Mutations in a minibinder against a DUF1871 domain-containing protein

The starting design is a helical minibinder of 66 residues, modelled against a largely helical face of a DUF1871 domain-containing protein from Bacillales.

Target sequence: MNTTNQIVTRVINDWDPIGLLAGGAPENEYDIEINEIVEKCIMCENETDLARQIYKVFYEKMGIKLNQLTCLKHAFNIIEQTDE

Starting binder sequence: SEKDFEDMTPEEMVAEIKEMIKSTPRLRKEAKDEESELKVIKKIMLLMAELFGVNTPAMREFLAKQ

The predicted pose of the binder on its target:
Amino acid sequence: MNTTNQIVTRVINDWDPIGLLAGGAPENEYDIEINEIVEKCIMCENETDLARQIYKVFYEKMGIKLNQLTCLKHAFNIIEQTDE
Amino acid sequence: SEKDFEDMTPEEMVAEIKEMIKSTPRLRKEAKDEESELKVIKKIMLLMAELFGVNTPAMREFLAKQ
Repeated sequence: MNTTNQIVTRVINDWDPIGLLAGGAPENEYDIEINEIVEKCIMCENETDLARQIYKVFYEKMGIKLNQLTCLKHAFNIIEQTDE
Repeated sequence: SEKDFEDMTPEEMVAEIKEMIKSTPRLRKEAKDEESELKVIKKIMLLMAELFGVNTPAMREFLAKQ
């Protein structure tokens, strides 16, 4: 059984949205963003709220504008894994 | 290789959404035939419009053809 934090960590790190892990950063490089996404999404009930938080957290903390459809895709994948 | 959604042609948008459907088991089950896949594509385009305030000419063109 995976926790929400474990699921979000796996999805974000596998995605590696700005290539930091591929470039040699440690596996915990995105942990600040991941923790904030998980915190803000305690109250998220659907994929659109989660996608919005993924986009906003990376924009606010890293100054990076992620692809919006990709944010929605990963939000669907996260929620499906949490519902299983 | 990820392009901003606002810069995509209608064909590029559909291709990207089909990839999203394939990687999302719940959406893949919902989109099990051509008619249902089209409905899921429309749903995702409408979610993008609502979620990010995106309403591109390409998106309107695709929706108008359906």

Binder Phe5, in the N-terminal loop, joins Ile17 and Met20 of helix 1 and Met48 of helix 3 around target Leu69. Binder Thr24 and Leu27 lie against target Phe76, while binder Arg26 reaches target Glu80 and Asp83. Further along helix 3, binder Leu51 and Phe52 cover target Thr48, Arg52, Tyr55 and Gln68. All structures and effects on binding are computational judgements of a predicted interface, not measurements.

Trial 1, p.Asp4Leu + p.Glu16Gln: predicted binding improves over the starting design, and the variant becomes the incumbent, the best design so far. In the binder's loop, Asp4 has no stable partner, whereas Leu4 rests against target Lys65. On helix 1, Glu16 only grazes target Leu69, but Gln16 packs against it and hydrogen-bonds to target Asn67 and Thr70. An amide can donate as well as accept hydrogen bonds, which may suit these neutral partners, although either mutation could account for the gain.

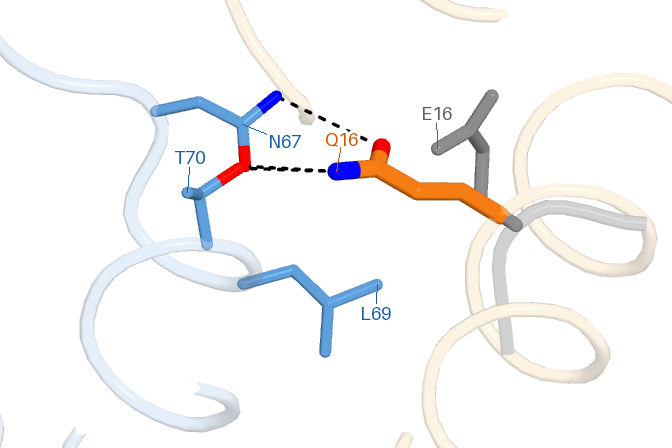
Binder p.Glu16Gln beside target Asn67, Leu69 and Thr70, with the old side chain in gray, the new one in orange and target residues in blue. Here and below, any dashes link polar atoms that lie close in one sampled model; the text counts only contacts that most of the models share.

In trial 2, p.Ser23Asn produces looser predicted binding than the incumbent and is dropped. Ser23, on binder helix 1, brushes target Lys73 and Asn77, while Asn23 keeps no regular contact. Binder Gln16 also loses its packing and hydrogen bonds, so the cost may be indirect.

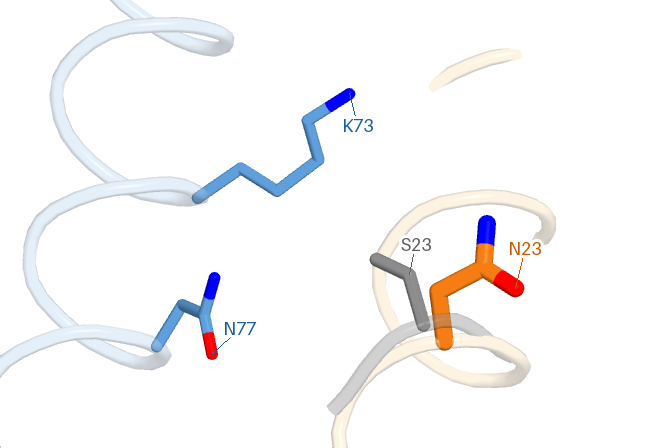
Binder p.Ser23Asn with target Lys73 and Asn77.

In trial 3, the model says p.Leu51Val strengthens the interface, and the mutation is kept. Both side chains touch target Thr48 from binder helix 3, but Val51 adds a backbone hydrogen bond with target Arg52. The shorter side chain may let the helix settle more comfortably on this surface.

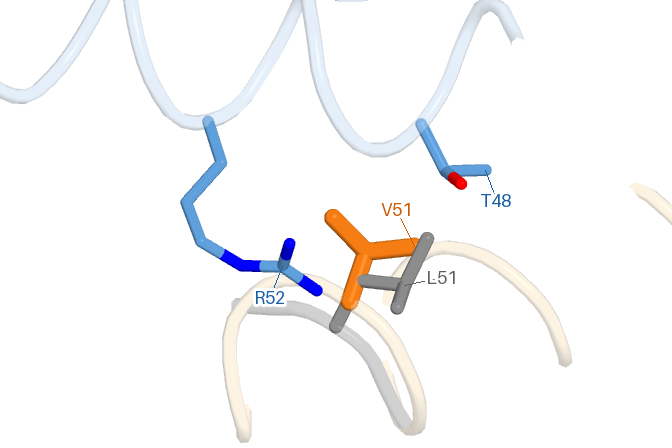
Binder p.Leu51Val with target Thr48 and Arg52.

Upon p.Phe5Met + p.Thr24Ser + p.Leu46Gly in trial 4, the complex is predicted to form more readily, and all three carry forward. Binder Phe5 packs against target Leu69, whereas the flexible Met5 also reaches Gln68. In the loop after helix 1, Ser24 preserves the contact with target Phe76 and adds a hydrogen bond to target Glu80. Position 46, on helix 3, has no lasting target contact with either residue. Among other shifts, binder Arg26 recovers a salt bridge to target Asp83 that was lost in trial 1. The three contributions cannot be separated.

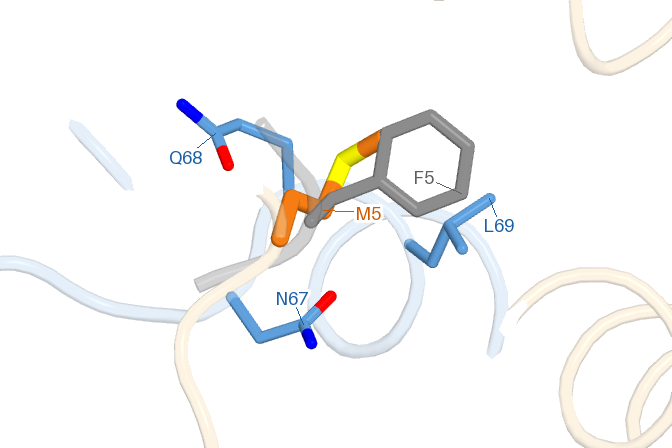
Binder p.Phe5Met with target Asn67, Gln68 and Leu69.

Trial 5, p.Ile17Val + p.Phe52Asn: predicted binding deteriorates, and the incumbent stands. Binder Val17 still meets target Leu69, as isoleucine does. The ring of binder Phe52, however, spreads over target Ala51, Arg52, Tyr55 and Gln68, while the small, polar Asn52 scarcely reaches Gln68. Losing that broad cover is the likelier cause.

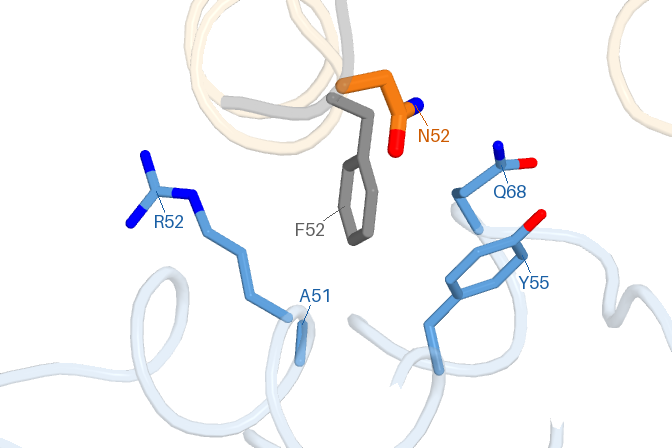
Binder p.Phe52Asn with target Ala51, Arg52, Tyr55 and Gln68.

In trial 6, p.Val51Ile + p.Phe62Trp gives looser computed binding than the incumbent and is discarded. Binder Ile51 touches target Thr48 and Arg52 just as valine does, and position 62, on helix 4, has no consistent target contact before or after. The contacts do not explain this result.

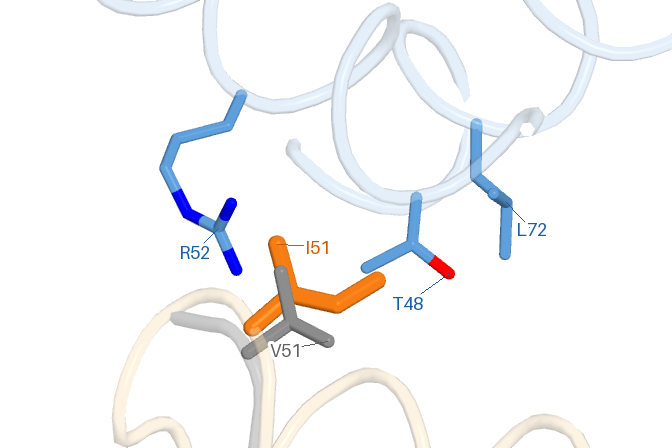
Binder p.Val51Ile with target Thr48, Arg52 and Leu72.

In trial 7, the model says p.Met5Ile + p.Met13Ile leaves the interface about as strong, so the incumbent stays. Binder Ile5 holds target Leu69 but gives up Gln68, and position 13, on helix 1, only skims Leu69 either way. Nearby hydrophobic contacts are both gained and lost, and may roughly cancel.

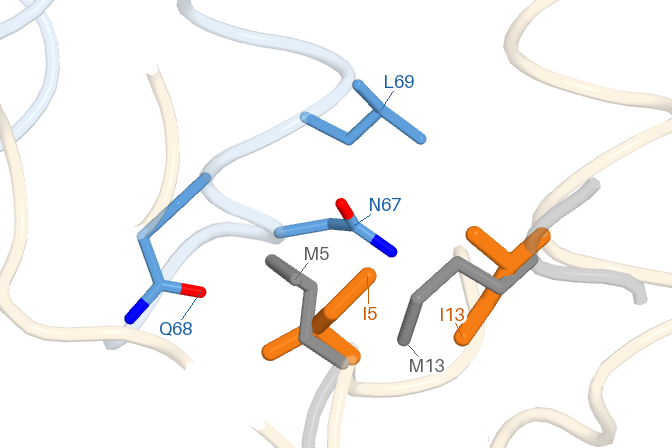
Binder p.Met5Ile + p.Met13Ile with target Asn67, Gln68 and Leu69.

Upon p.Met20Ser + p.Ser24His in trial 8, the complex is predicted to form far less readily, and neither is kept. Binder Met20 spans target Leu69, Leu72 and Lys73, whereas Ser20 makes only a glancing contact with Lys73. Binder His24 stays against target Phe76 but lacks the hydrogen bond to Glu80, which binder Arg26 also releases. Damage to both the hydrophobic centre and its polar edge could explain the size of the loss.

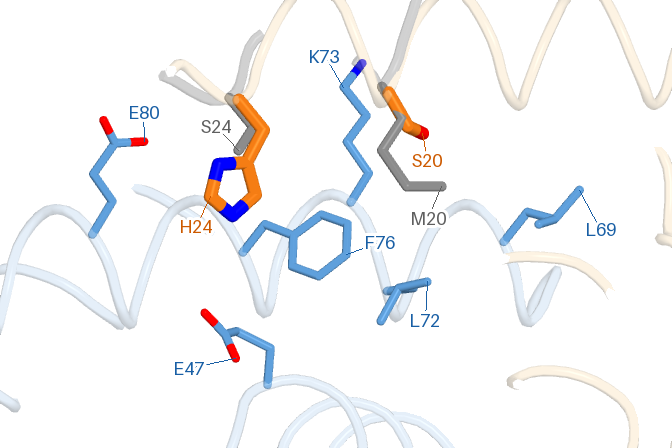
Binder p.Met20Ser + p.Ser24His with target Leu69, Leu72, Lys73, Phe76 and Glu80.

Trial 9, p.Met5Phe + p.Gln16Asp: modelled binding worsens, leaving the incumbent in place. Binder Phe5 retains target Leu69 and exchanges packing against Gln68 for a backbone hydrogen bond. Binder Asp16 loses the hydrogen bonds to target Asn67 and Thr70 and hardly touches Leu69, plausibly because it is shorter and lacks an amide donor.

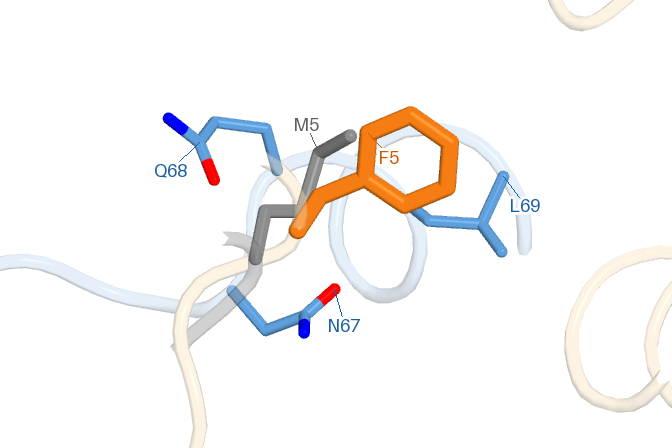
Binder p.Met5Phe with target Asn67, Gln68 and Leu69.

In trial 10, p.Gln16Met + p.Ser24Met produces much looser predicted binding than the incumbent and is rejected. Both binder methionines find packing partners, Met16 at target Leu69 and Met24 at target Phe76 and Asn77. Neither reproduces the hydrogen bonds of the residue it replaces. Binder Arg26 again parts from target Glu80, as with His24, suggesting that bulk at position 24 displaces the start of helix 2.

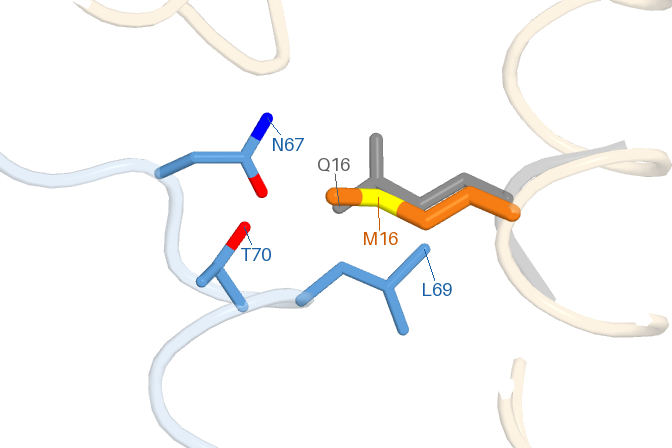
Binder p.Gln16Met with target Asn67, Leu69 and Thr70.

In trial 11, the model says p.Arg26Lys + p.Leu47Asp strengthens the interface, and both enter the incumbent. On binder helix 2, Lys26 retains arginine's salt bridge to target Glu47 and its contacts with Glu80, but not the bridge to Asp83. On helix 3, Asp47 only brushes target Thr48, against which leucine packs. These local losses do not explain the gain. It may arise in the binder's N-terminal loop, where the Met5 backbone and Glu6 now hydrogen-bond to target Gln68, and Met8 meets target Leu69.

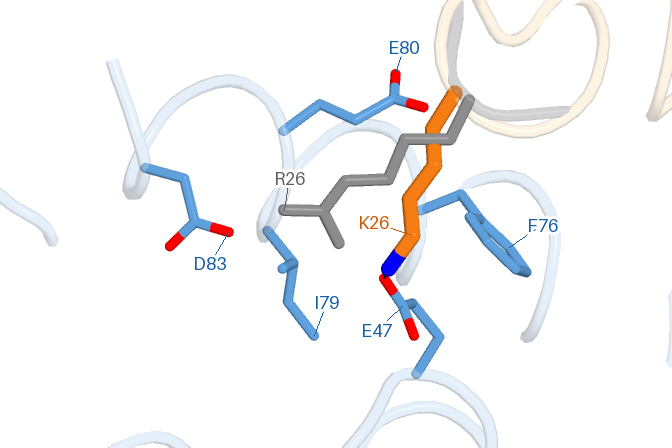
Binder p.Arg26Lys with target Glu47, Glu80 and Asp83.

Upon p.Met13Ile + p.Val54Ser in trial 12, the complex is expected to form less readily, and the pair is dropped. Binder Met13 now packs against target Leu69, which Ile13 hardly reaches, and loop residue Ser54 loses valine's faint contact with target Gln68. The N-terminal contacts gained in trial 11 also vanish. Ile13 may have been tolerated in trial 7 because Met13 then had little contact to lose.

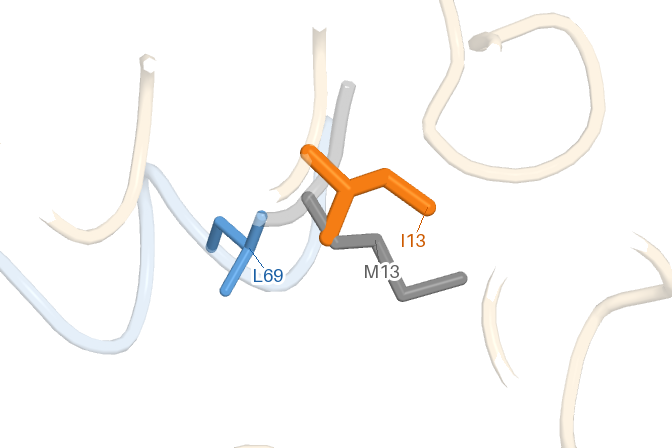
Binder p.Met13Ile with target Leu69.

Trial 13, p.Leu27Asn: predicted binding declines, and the incumbent is retained. Leu27, on binder helix 2, lies against target Phe76, whereas Asn27 only grazes that ring and target Glu47. A polar amide is probably a poor substitute for leucine on an aromatic surface. Further away, binder Gln16 loses its hydrogen bonds and binder Leu4 leaves target Lys65.

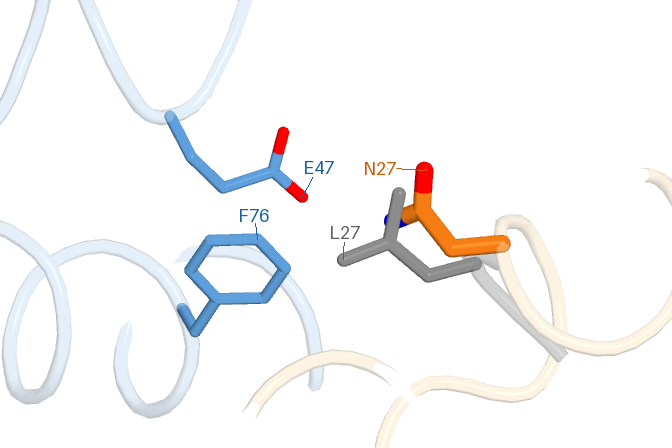
Binder p.Leu27Asn with target Glu47 and Phe76, the old binder superimposed on the new pose.

In trial 14, p.Met5Phe + p.Gln16Glu yields looser modelled binding than the incumbent and is set aside. Binder Phe5 keeps target Leu69 but loses Gln68, and binder Glu6, Met8 and Met13 also lose contacts there. Binder Glu16 trades the hydrogen bonds to target Asn67 and Thr70 for a salt bridge with target Lys73, which apparently cannot offset the combined losses.

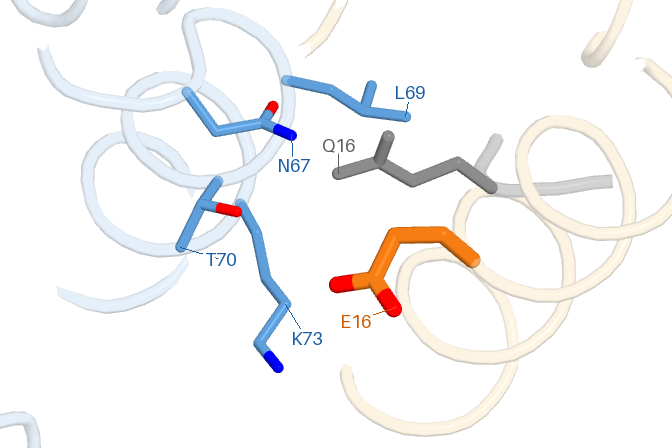
Binder p.Gln16Glu with target Asn67, Leu69, Thr70 and Lys73.

In trial 15, the model says p.Met20Trp + p.Ser24Glu + p.Met48Trp greatly weakens the interface, and none is adopted. In the incumbent, binder Met20 and Met48 share target Leu69 and Leu72, and Ser24 hydrogen-bonds to target Glu80. The variant cannot be placed reliably, so its contacts are unknown. Two bulky indoles may overfill the centre, and binder Glu24 may repel target Glu80.

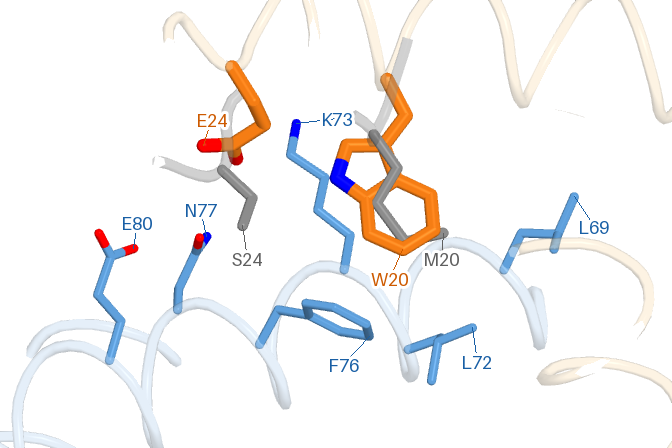
Binder p.Met20Trp + p.Ser24Glu with target Leu69, Leu72, Lys73, Phe76 and Glu80.

Upon p.Gln16Asp + p.Lys26Arg + p.Asp47Met in trial 16, the complex is predicted to form less readily, and the incumbent remains. Binder Arg26 restores the salt bridge to target Asp83, and Met47 packs against target Thr48, Leu72 and Phe76, well beyond aspartate's reach. However, binder Asp16 forfeits glutamine's hydrogen bonds, and the loop contacts from trial 11 disappear. Those losses seem to outweigh the additions.

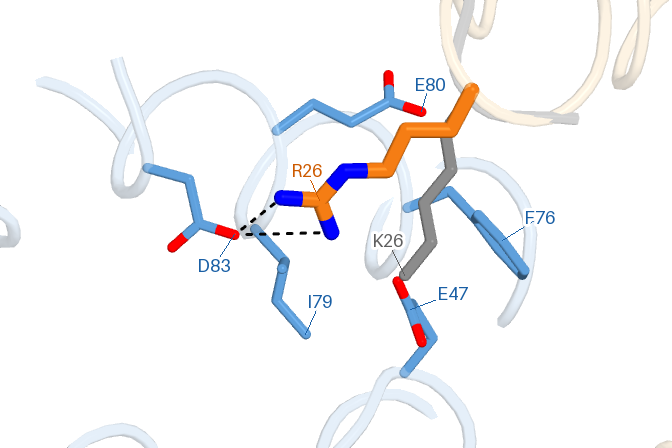
Binder p.Lys26Arg with target Glu47, Glu80 and Asp83.

Trial 17, p.Met5Phe + p.Met8Leu + p.Gln16Met: computed binding deteriorates versus the incumbent, and the set is discarded. Binder Phe5 loses target Gln68, and Leu8 leaves target Leu69 for a marginal contact with Asn67. Binder Met16 keeps glutamine's packing without its hydrogen bonds. Each change could loosen the hold on this stretch of the target.

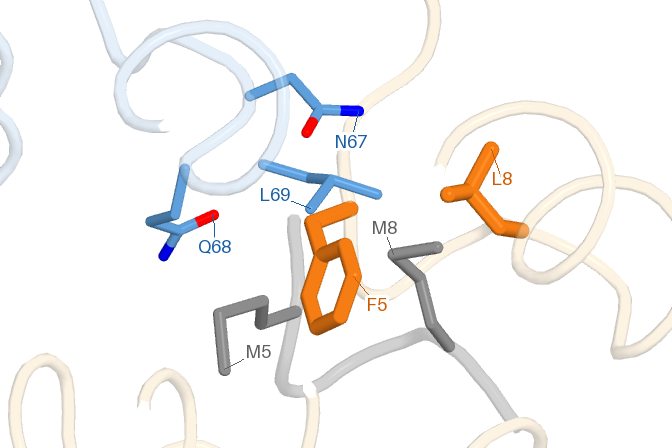
Binder p.Met5Phe + p.Met8Leu with target Asn67, Gln68 and Leu69.

The best design overall comes from trial 11 and carries p.Asp4Leu + p.Phe5Met + p.Glu16Gln + p.Thr24Ser + p.Arg26Lys + p.Leu46Gly + p.Leu47Asp + p.Leu51Val. Its interface is modelled confidently, and its predicted binding is far better than that of the starting design.

Final binder sequence: SEKLMEDMTPEEMVAQIKEMIKSSPKLRKEAKDEESELKVIKKIMGDMAEVFGVNTPAMREFLAKQ

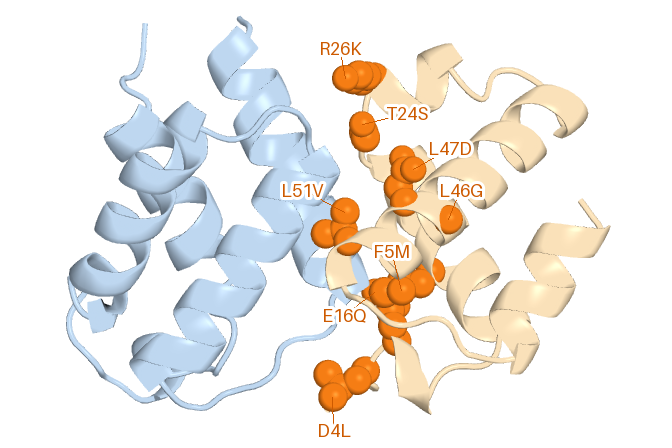
The final complex, with the target in pale blue, the binder in pale orange and side chains that differ from the start as orange spheres.

Against this target, the predictions favor a hydrophobic centre with flexible side chains. Binder Met20 and Met48 cover target Leu69 and Leu72, supported around Leu69 by Met5, Met8, Met13 and Ile17. They also favor leucine at binder position 27 against target Phe76, compact valine at 51 against target Thr48 and Arg52, and an aromatic ring at 52 over target Tyr55. At the edges, the preferred binder residues are a neutral Gln16 for target Asn67 and Thr70, a small hydroxyl-bearing Ser24 for target Glu80, and a positive residue at 26 for target Glu47. Most of these preferences are inferred from combined mutations, as only positions 23, 27 and 51 change alone. The predictions argue against small polar residues at binder positions 20, 27 and 52, asparagine at 23, larger side chains at 24, paired tryptophans at 20 and 48, and an acid or methionine in place of Gln16.